The target is the chaperone NapD from the Terrabacteria group.

Target sequence: MVISSLVVETMPDRTDDVARELALREGVEVHETNGHKIVVTIEADTVDDSHDIASGFIGIEGVTGINLVYANFEDDPTLAEAGTR

Starting antibody Fv, numbered sequentially along each chain: VH: QVQLQQSGPRLVRPSQTLSLTCAISGDSSSSGTVAWSWIRQSPSRGLEWLGRTYYFLKWFNDYAVSVKSRITVNPDTSRNQFTLQLNSVTPEDTALYYCAREEETEGGGGHLYFSYWGQGTLVTVSS VL: QSALTQPASVSGSPGQSITISCTGTSSGGVNINYVNWYQQHPDKAPKVLLYEASKRPSGVSSRFSGSKSGNTASLTISGLQAEDQADYHCSSGIIFRPTVFGGGTKLTVL

Backbone model:
């Protein structure tokens, strides 16, 4: 299980609509909105799944940027396999 | 200061794989995302971005739609370099190829610009 | 319409100011606040002039300035010099998405 925290930046007139769209996404939780910035978390099984979910946010009308804030991936089974190298 | 030095063959036959290497040297810090990209330039298409590799929890890629089925961009951290592989080339892949460093703008949000460019490699695809 | 549009050519005389436009579309998904500008002399690699519409890296002359209005970013070159004769490219890039370039603008100094 991977938990990622991101800040999604929006156009000023799109923040509430983007927040609603984000909240509909599986594994995505909206925590707060401050101005044009929306704090979200993504819960996914792997780092790859988390990246796929995050990369999809760019496609939401009104999203202008995405910043990774925090990630916890100690339970990701694919990282254990990469680490044996 | 970062320097990018390109190497690789300048003549490739149709249907083969074009392979180029970009060696990274020098010292630079960035508080944001850094990515490593390949761009090509031809008279008919101008500058065309092909793809990048970047570290986001692990190494990921973004690729241009036009080449996505044929391209691979790989980091080689042990040699401080990154590579381009473009499979199944045709004469339309003839171009001047550049590697470049992308870095996040001061505004953040994942926005990138090309801070440093390699010297360019003219690759001809011909029988 | 492409994501970023530039005039094919512009010209000016030494000492004058010229402006090169880079126009995005709202449907094209380009945030004009994050347009970047590159200068390319013949047979040389591009070099960054401006990023984030108007920010200048260390070592770039203050004769190069950037602005934006609506869906258009503009590069202004003041006090034109012969060495300013080059190609000028705008681009926009964001992580997770392909980077786009404008078609390029050839500047001729008369």
């Amino acid at each position: 299980m991977v938990i990622s925290s991101l800040v999604v930046e929006t156009m000023p007139d799109r923040t509430d609509d983007v927040a609603r769209e984000l909240a509909l996404r599986e594994g995505v939780e909206v925590h707060e909105t401050n101005g044009h910035k929306i704090v979200v978390t993504i819960e996914a099984d792997t780092v790859d799944d988390s990246h796929d979910i995050a990369s999809g946010f760019i496609g939401i009308e009104g999203v202008t940027g995405i910043n990774l804030v925090y990630a916890n991936f100690e339970d990701d089974p694919t990282l254990a396999e990469a680490g044996t190298r | 200061q970062v320097q990018l030095q390109q190497s690789g063959p300048r003549l490739v036959r149709p249907s083969q794989t074009l392979s180029l290497t970009c060696a990274i040297s020098g010292d630079s810090s960035s508080s944001g995302t850094v990515a490593w990209s390949w761009i090509r330039q031809s008279p008919s298409r101008g500058l065309e971005w092909l793809g990048r590799t970047y570290y986001f929890l692990k190494w990921f890629n973004d690729y241009a739609v036009s080449v996505k089925s044929r391209i691979t961009v790989n980091p080689d951290t042990s040699r401080n370099q990154f590579t381009l592989q473009l499979n199944s080339v045709t004469p339309e892949d003839t171009a001047l190829y550049y590697c470049a460093r992308e870095e996040e703008t001061e505004g953040g949000g994942g926005h990138l610009y090309f801070s440093y460019w390699g010297q360019g490699t003219l690759v001809t695809v011909s029988s | 319409q492409s994501a970023l549009t530039q005039p094919a050519s512009v010209s000016g005389s030494p000492g004058q100011s010229i402006t090169i436009s880079c126009t995005g579309t709202s449907s094209g998904g380009v945030n004009i606040n994050y347009v970047n500008w590159y200068q390319q002399h013949p047979d040389k690699a591009p070099k960054v002039l401006l990023y984030e519409a108007s920010k200048r890296p260390s070592g770039v002359s203050s004769r190069f300035s950037g602005s934006k209005s609506g869906n258009t970013a503009s590069l202004t070159i003041s006090g034109l010099q012969a060495e300013d004769q080059a190609d000028y490219h705008c681009s926009s890039g964001i992580i997770f998405r392909p980077t786009v370039f404008g078609g390029g603008t050839k500047l001729t100094v008369l």

All structures and outcomes here are computed predictions, and none has been confirmed by experiment.

## Design 1

Problem: Heavy-chain G107 grazes target E9, while light-chain F96 rests against target H51, A54, S55 and I66. How do G107A and F96W compare with the starting template?

Solution: Predicted affinity falls. W96 keeps those contacts and hydrogen-bonds to target H51, but heavy-chain F56 loses contact with that histidine. The larger ring may crowd the site, although either edit could be responsible.

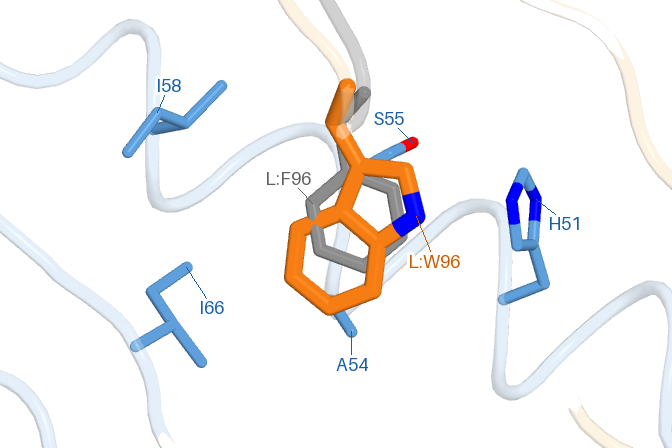
Light-chain F96W, with the old side chain gray, the new one orange, and target H51, A54, S55, I58 and I66 blue. Each close-up shows one of several predicted models, with close polar atoms joined by dashes; only those that persist from model to model count as bonds in the text.

## Design 2

Problem: The backbone of heavy-chain G109, in CDR-H3, hydrogen-bonds to target strand residues I66 and N67. What does G109S do?

Solution: The design is predicted to bind worse. The pose shifts and S109 makes neither bond, though heavy-chain G108 picks up one to target N67. Glycine's flexibility may help this loop fit the strand.

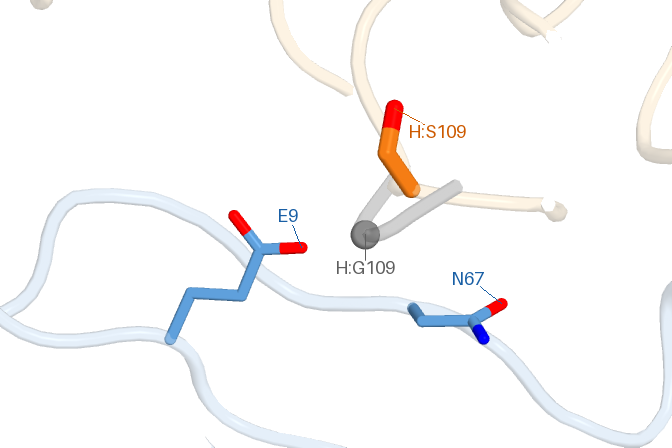
Heavy-chain G109S near target E9 and N67, with the old binder overlaid on the new pose.

## Design 3

Problem: Heavy-chain F60, in CDR-H2, lies against target helix residues V47, D48 and H51, while light-chain A53 has no stable target contact. What follows from F60W with A53V?

Solution: Predicted affinity decreases. W60 touches target V47 and L68 but leaves D48 and H51, and heavy-chain F56 and L57 also lose contacts. Tryptophan's bulk may disturb its neighbours, though its effect is not isolated.

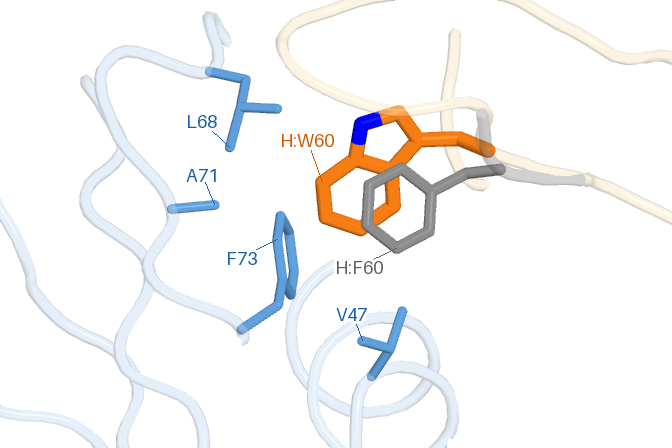
Heavy-chain F60W near target V47, L68, A71 and F73, with the old binder overlaid on the new pose.

## Design 4

Problem: Light-chain F96, in CDR-L3, spans the target's H51 helix and I66 strand. How does F96V fare?

Solution: Predicted affinity falls sharply. No reliable pose emerges, so new contacts cannot be assigned. Valine is hydrophobic but probably too short to bridge helix and strand.

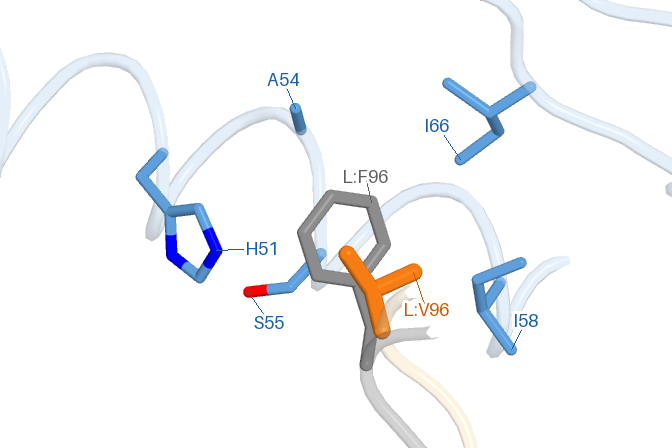
Light-chain F96V with target H51, A54, S55, I58 and I66.

## Design 5

Problem: Heavy-chain F60 contacts target V47, D48 and H51, and heavy-chain H111 hydrogen-bonds to the backbone of target T64. What happens with F60M and H111T?

Solution: The calculation strongly disfavors the pair and cannot place the antibody with confidence. Losing the aromatic ring, the hydrogen bond or both could explain this.

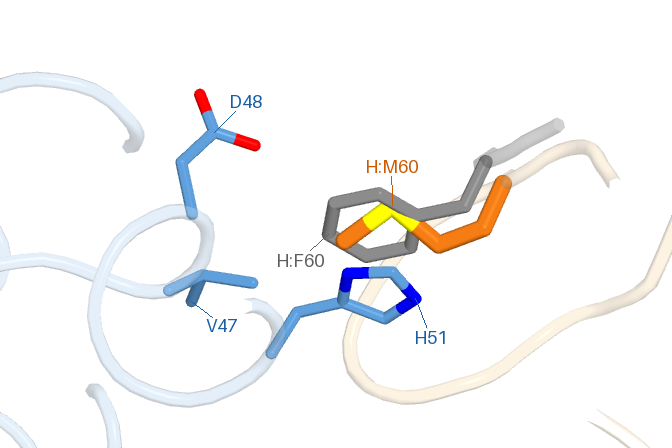
Heavy-chain F60M with target V47, D48 and H51.

## Design 6

Problem: Light-chain F96A puts a methyl group where a ring meets target H51, A54, S55 and I66. What is the effect?

Solution: The design is predicted to bind far worse, and its pose is uncertain. As with valine, the side chain likely leaves too much of this surface uncovered.

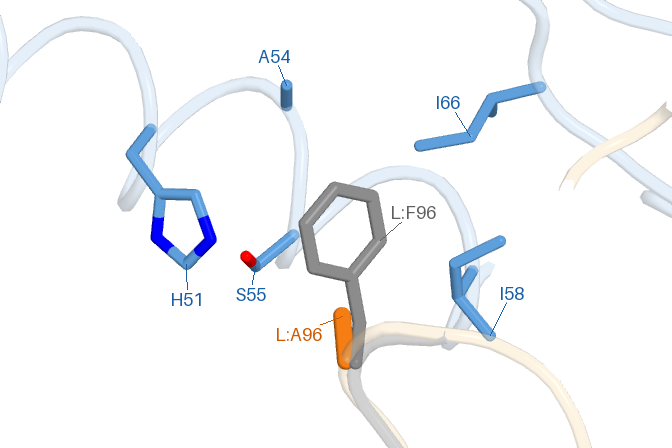
Light-chain F96A with target H51, A54, S55, I58 and I66.

## Design 7

Problem: Heavy-chain F60 sits on the target's H51 helix, and heavy-chain G109 bonds to target I66 and N67. What do F60M and G109F do together?

Solution: Predicted affinity decreases greatly. F109 keeps the backbone bonds and adds packing that includes target V7, E9 and K37. However, M60 retains only target H51, and heavy-chain L57 loses target F73. These contacts do not readily explain so large a drop.

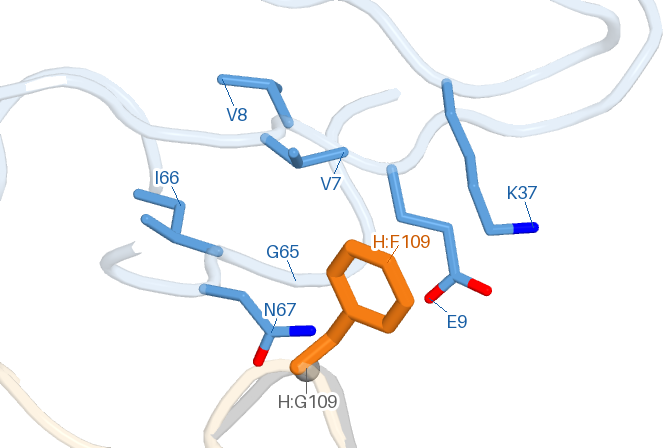
Heavy-chain G109F among target V7, E9, K37, G65, I66 and N67.

## Design 8

Problem: Heavy-chain Y55, in CDR-H2, makes no lasting contact with the target. Does Y55L matter?

Solution: Predicted affinity rises, and the edit joins the template. L55 makes no lasting contact either, so any explanation is indirect. It may help position its interface neighbours, heavy-chain Y54 and F56.

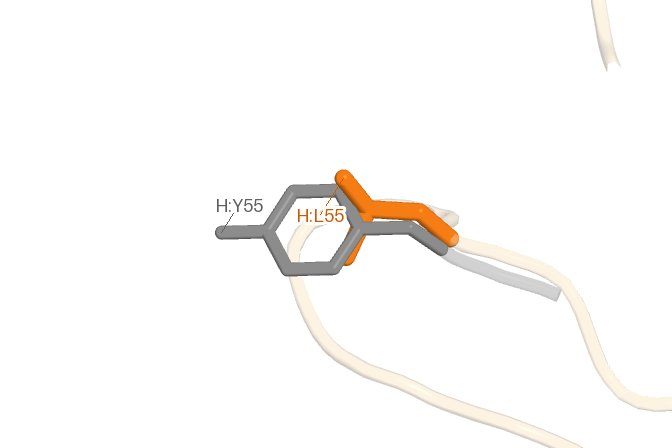
Heavy-chain Y55L, with no target residue close enough to draw.

## Design 9

Problem: Heavy-chain S28, in CDR-H1, has no regular partner on the target. What comes of S28P?

Solution: Predicted affinity is about the same, so the template stands. P28 also stays off the target, and the loop seems to tolerate its rigidity.

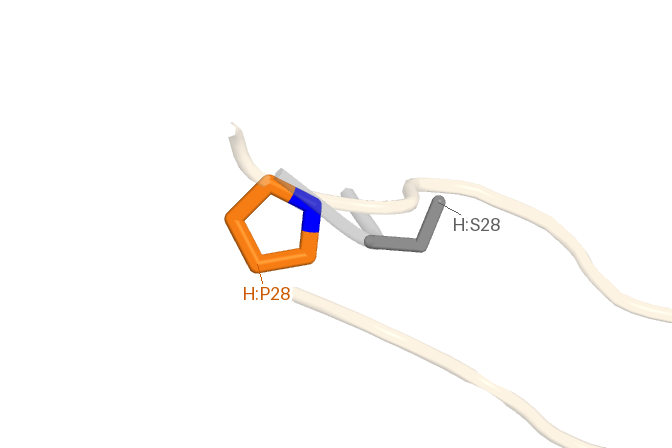
Heavy-chain S28P, with no target residue in range.

## Design 10

Problem: Heavy-chain T33, also in CDR-H1, lacks a consistent target contact. How does T33I compare?

Solution: The calculation shows no clear preference, and the template keeps threonine. Isoleucine finds no partner, so its added hydrophobic surface probably goes unused.

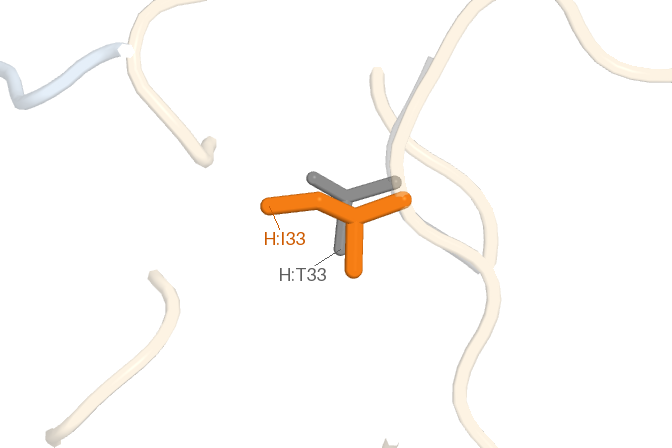
Heavy-chain T33I, with no target residue near enough to show.

## Design 11

Problem: Heavy-chain F60 and light-chain F96 both press on the target helix around H51. What results from F60W with F96Y?

Solution: The pair is predicted to bind much worse, with no dependable pose. Both positions remain aromatic, so the added bulk or tyrosine's polar hydroxyl may fit poorly.

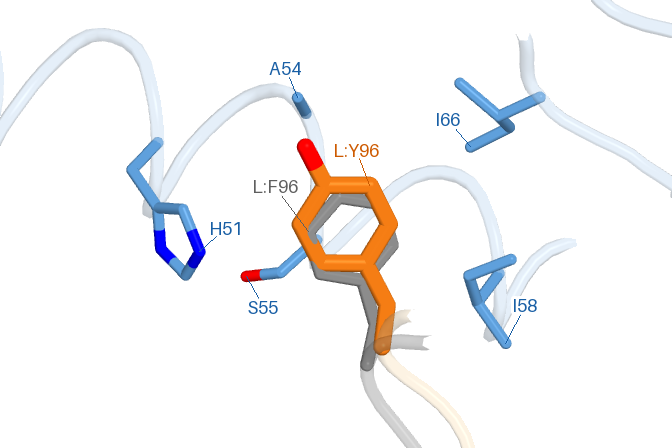
Light-chain F96Y with target H51, A54, S55, I58 and I66.

## Design 12

Problem: Heavy-chain L57, in CDR-H2, nestles among target V47, L68, A71 and F73. What does L57D change?

Solution: Predicted affinity falls. The pose shifts and D57 keeps only target V47, while heavy-chain F56 gains target S50. A charged carboxylate is probably a poor match for this hydrophobic patch.

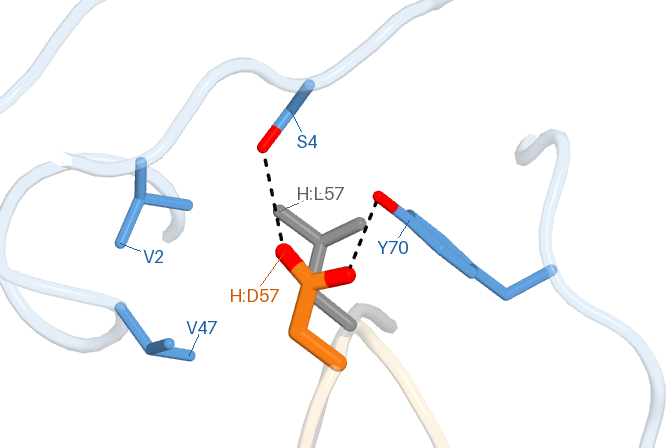
Heavy-chain L57D near target V2, S4, V47 and Y70, with the old binder overlaid on the new pose.

## Design 13

Problem: Heavy-chain F60 touches target V47, D48 and H51, and light-chain N31, in CDR-L1, brushes target T64. How do F60R and N31S fare?

Solution: They are strongly disfavored by the calculation. R60 keeps target H51, forms a salt bridge with D48 and bonds to the V47 backbone, while S31 has no stable contact. Heavy-chain Y54 and light-chain F96 lose target H51, and heavy-chain L57 loses A71. These losses may outweigh the new polar bonds.

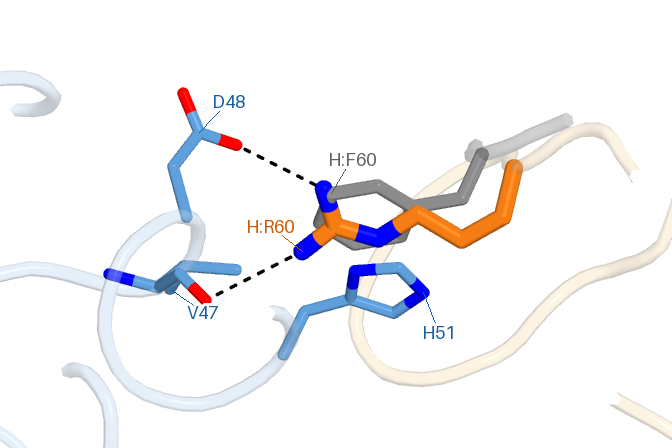
Heavy-chain F60R with target V47, D48 and H51.

## Design 14

Problem: Heavy-chain F60 covers target V47, D48 and H51, while light-chain I94, in CDR-L3, meets target I58. What about F60V with I94M?

Solution: Predicted affinity increases, and both edits enter the template. In a shifted pose, V60 touches only target H51, and M94 reaches target I58 and G65. Heavy-chain F56 gains target L6 and S50, heavy-chain D62 hydrogen-bonds to H51, and heavy-chain L57 loses A71 and F73. The small valine and flexible methionine may together let the antibody settle differently.

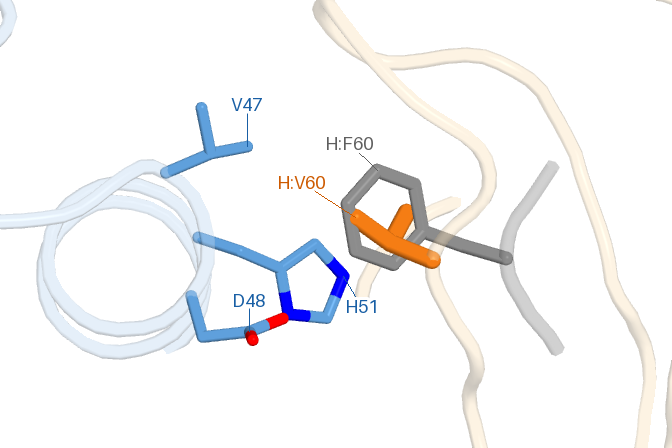
Heavy-chain F60V with target V47, D48 and H51.

## Design 15

Problem: Heavy-chain S28 lies off the interface, and light-chain N31 grazes target T64. What happens when S28P accompanies N31Y?

Solution: The design is predicted to bind better and becomes the template. Neither new residue holds a target contact, and heavy-chain F56 loses target L6, so the contacts leave the gain unexplained.

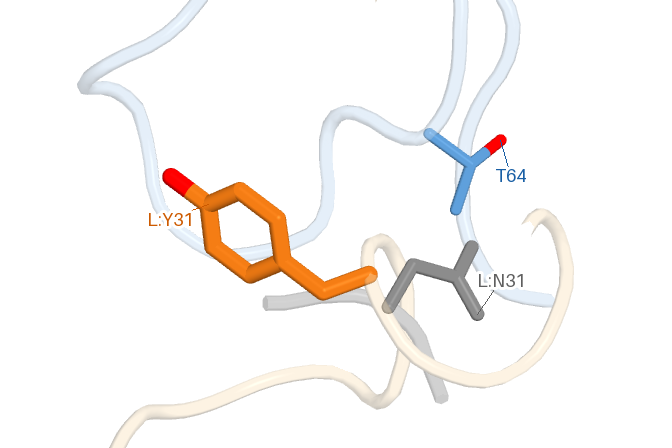
Light-chain N31Y near target T64.

## Design 16

Problem: Light-chain Y31 has no stable target partner, and light-chain R97 leans on target I58. What do Y31N and R97S do?

Solution: Predicted affinity hardly moves, and the template is unchanged. N31 again brushes target T64, and S97 still meets I58, suggesting that this contact does not need arginine's charge.

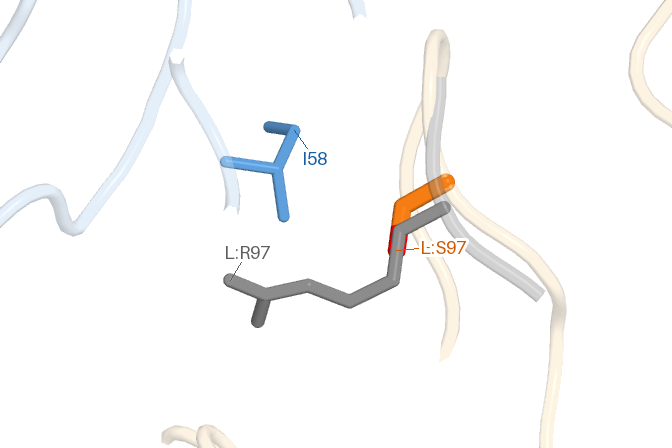
Light-chain R97S beside target I58.

## Design 17

Problem: Heavy-chain G110 shares a backbone hydrogen bond with target I66, and light-chain R97 contacts target I58. How does G110V with R97K compare?

Solution: Predicted affinity falls steeply, and no trustworthy pose emerges. Lysine is a conservative replacement, and serine seemed tolerated there, so a branched valine distorting CDR-H3 is the likelier cause, though it is not tested alone.

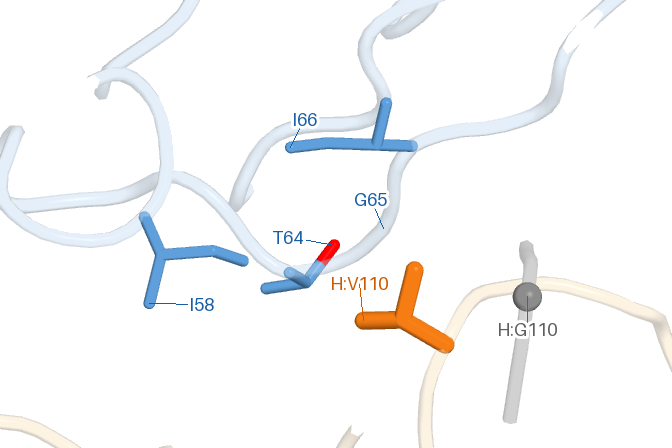
Heavy-chain G110V with target I58, T64, G65 and I66.

## What NapD wants from a binder

The best overall is design 15, predicted to bind far better than the start, with a confidently modelled interface. It carries heavy-chain S28P, Y55L and F60V, and light-chain N31Y and I94M.

Final sequence: VH: QVQLQQSGPRLVRPSQTLSLTCAISGDPSSSGTVAWSWIRQSPSRGLEWLGRTYLFLKWVNDYAVSVKSRITVNPDTSRNQFTLQLNSVTPEDTALYYCAREEETEGGGGHLYFSYWGQGTLVTVSS VL: QSALTQPASVSGSPGQSITISCTGTSSGGVYINYVNWYQQHPDKAPKVLLYEASKRPSGVSSRFSGSKSGNTASLTISGLQAEDQADYHCSSGMIFRPTVFGGGTKLTVL

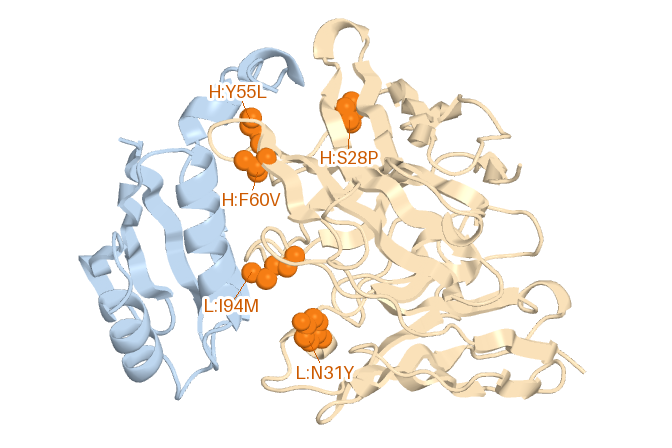
The final complex, with the target pale blue, the binder pale orange and side chains that differ from the start as orange spheres.

The predictions favor hydrophobic coverage of the target's H51 helix and the adjacent strand. Light-chain F96 bridges the two, and every design replacing it fares worse. Heavy-chain F56 covers target S50, H51 and L68, and heavy-chain position 57 favors leucine over aspartate beside target V47 and F73. Heavy-chain V60 and light-chain M94 are favored as a pair. Around this core, heavy-chain Y54 and D62 hydrogen-bond to target H51, and heavy-chain K58 forms a salt bridge with target D48.

Along the strand, the predictions favor keeping heavy-chain G109 and G110, whose backbones bond to target I66, and heavy-chain H111, which bonds to target T64. They disfavor designs that give those glycines side chains or put tryptophan, methionine or arginine at heavy-chain position 60, although most of that evidence comes from paired edits.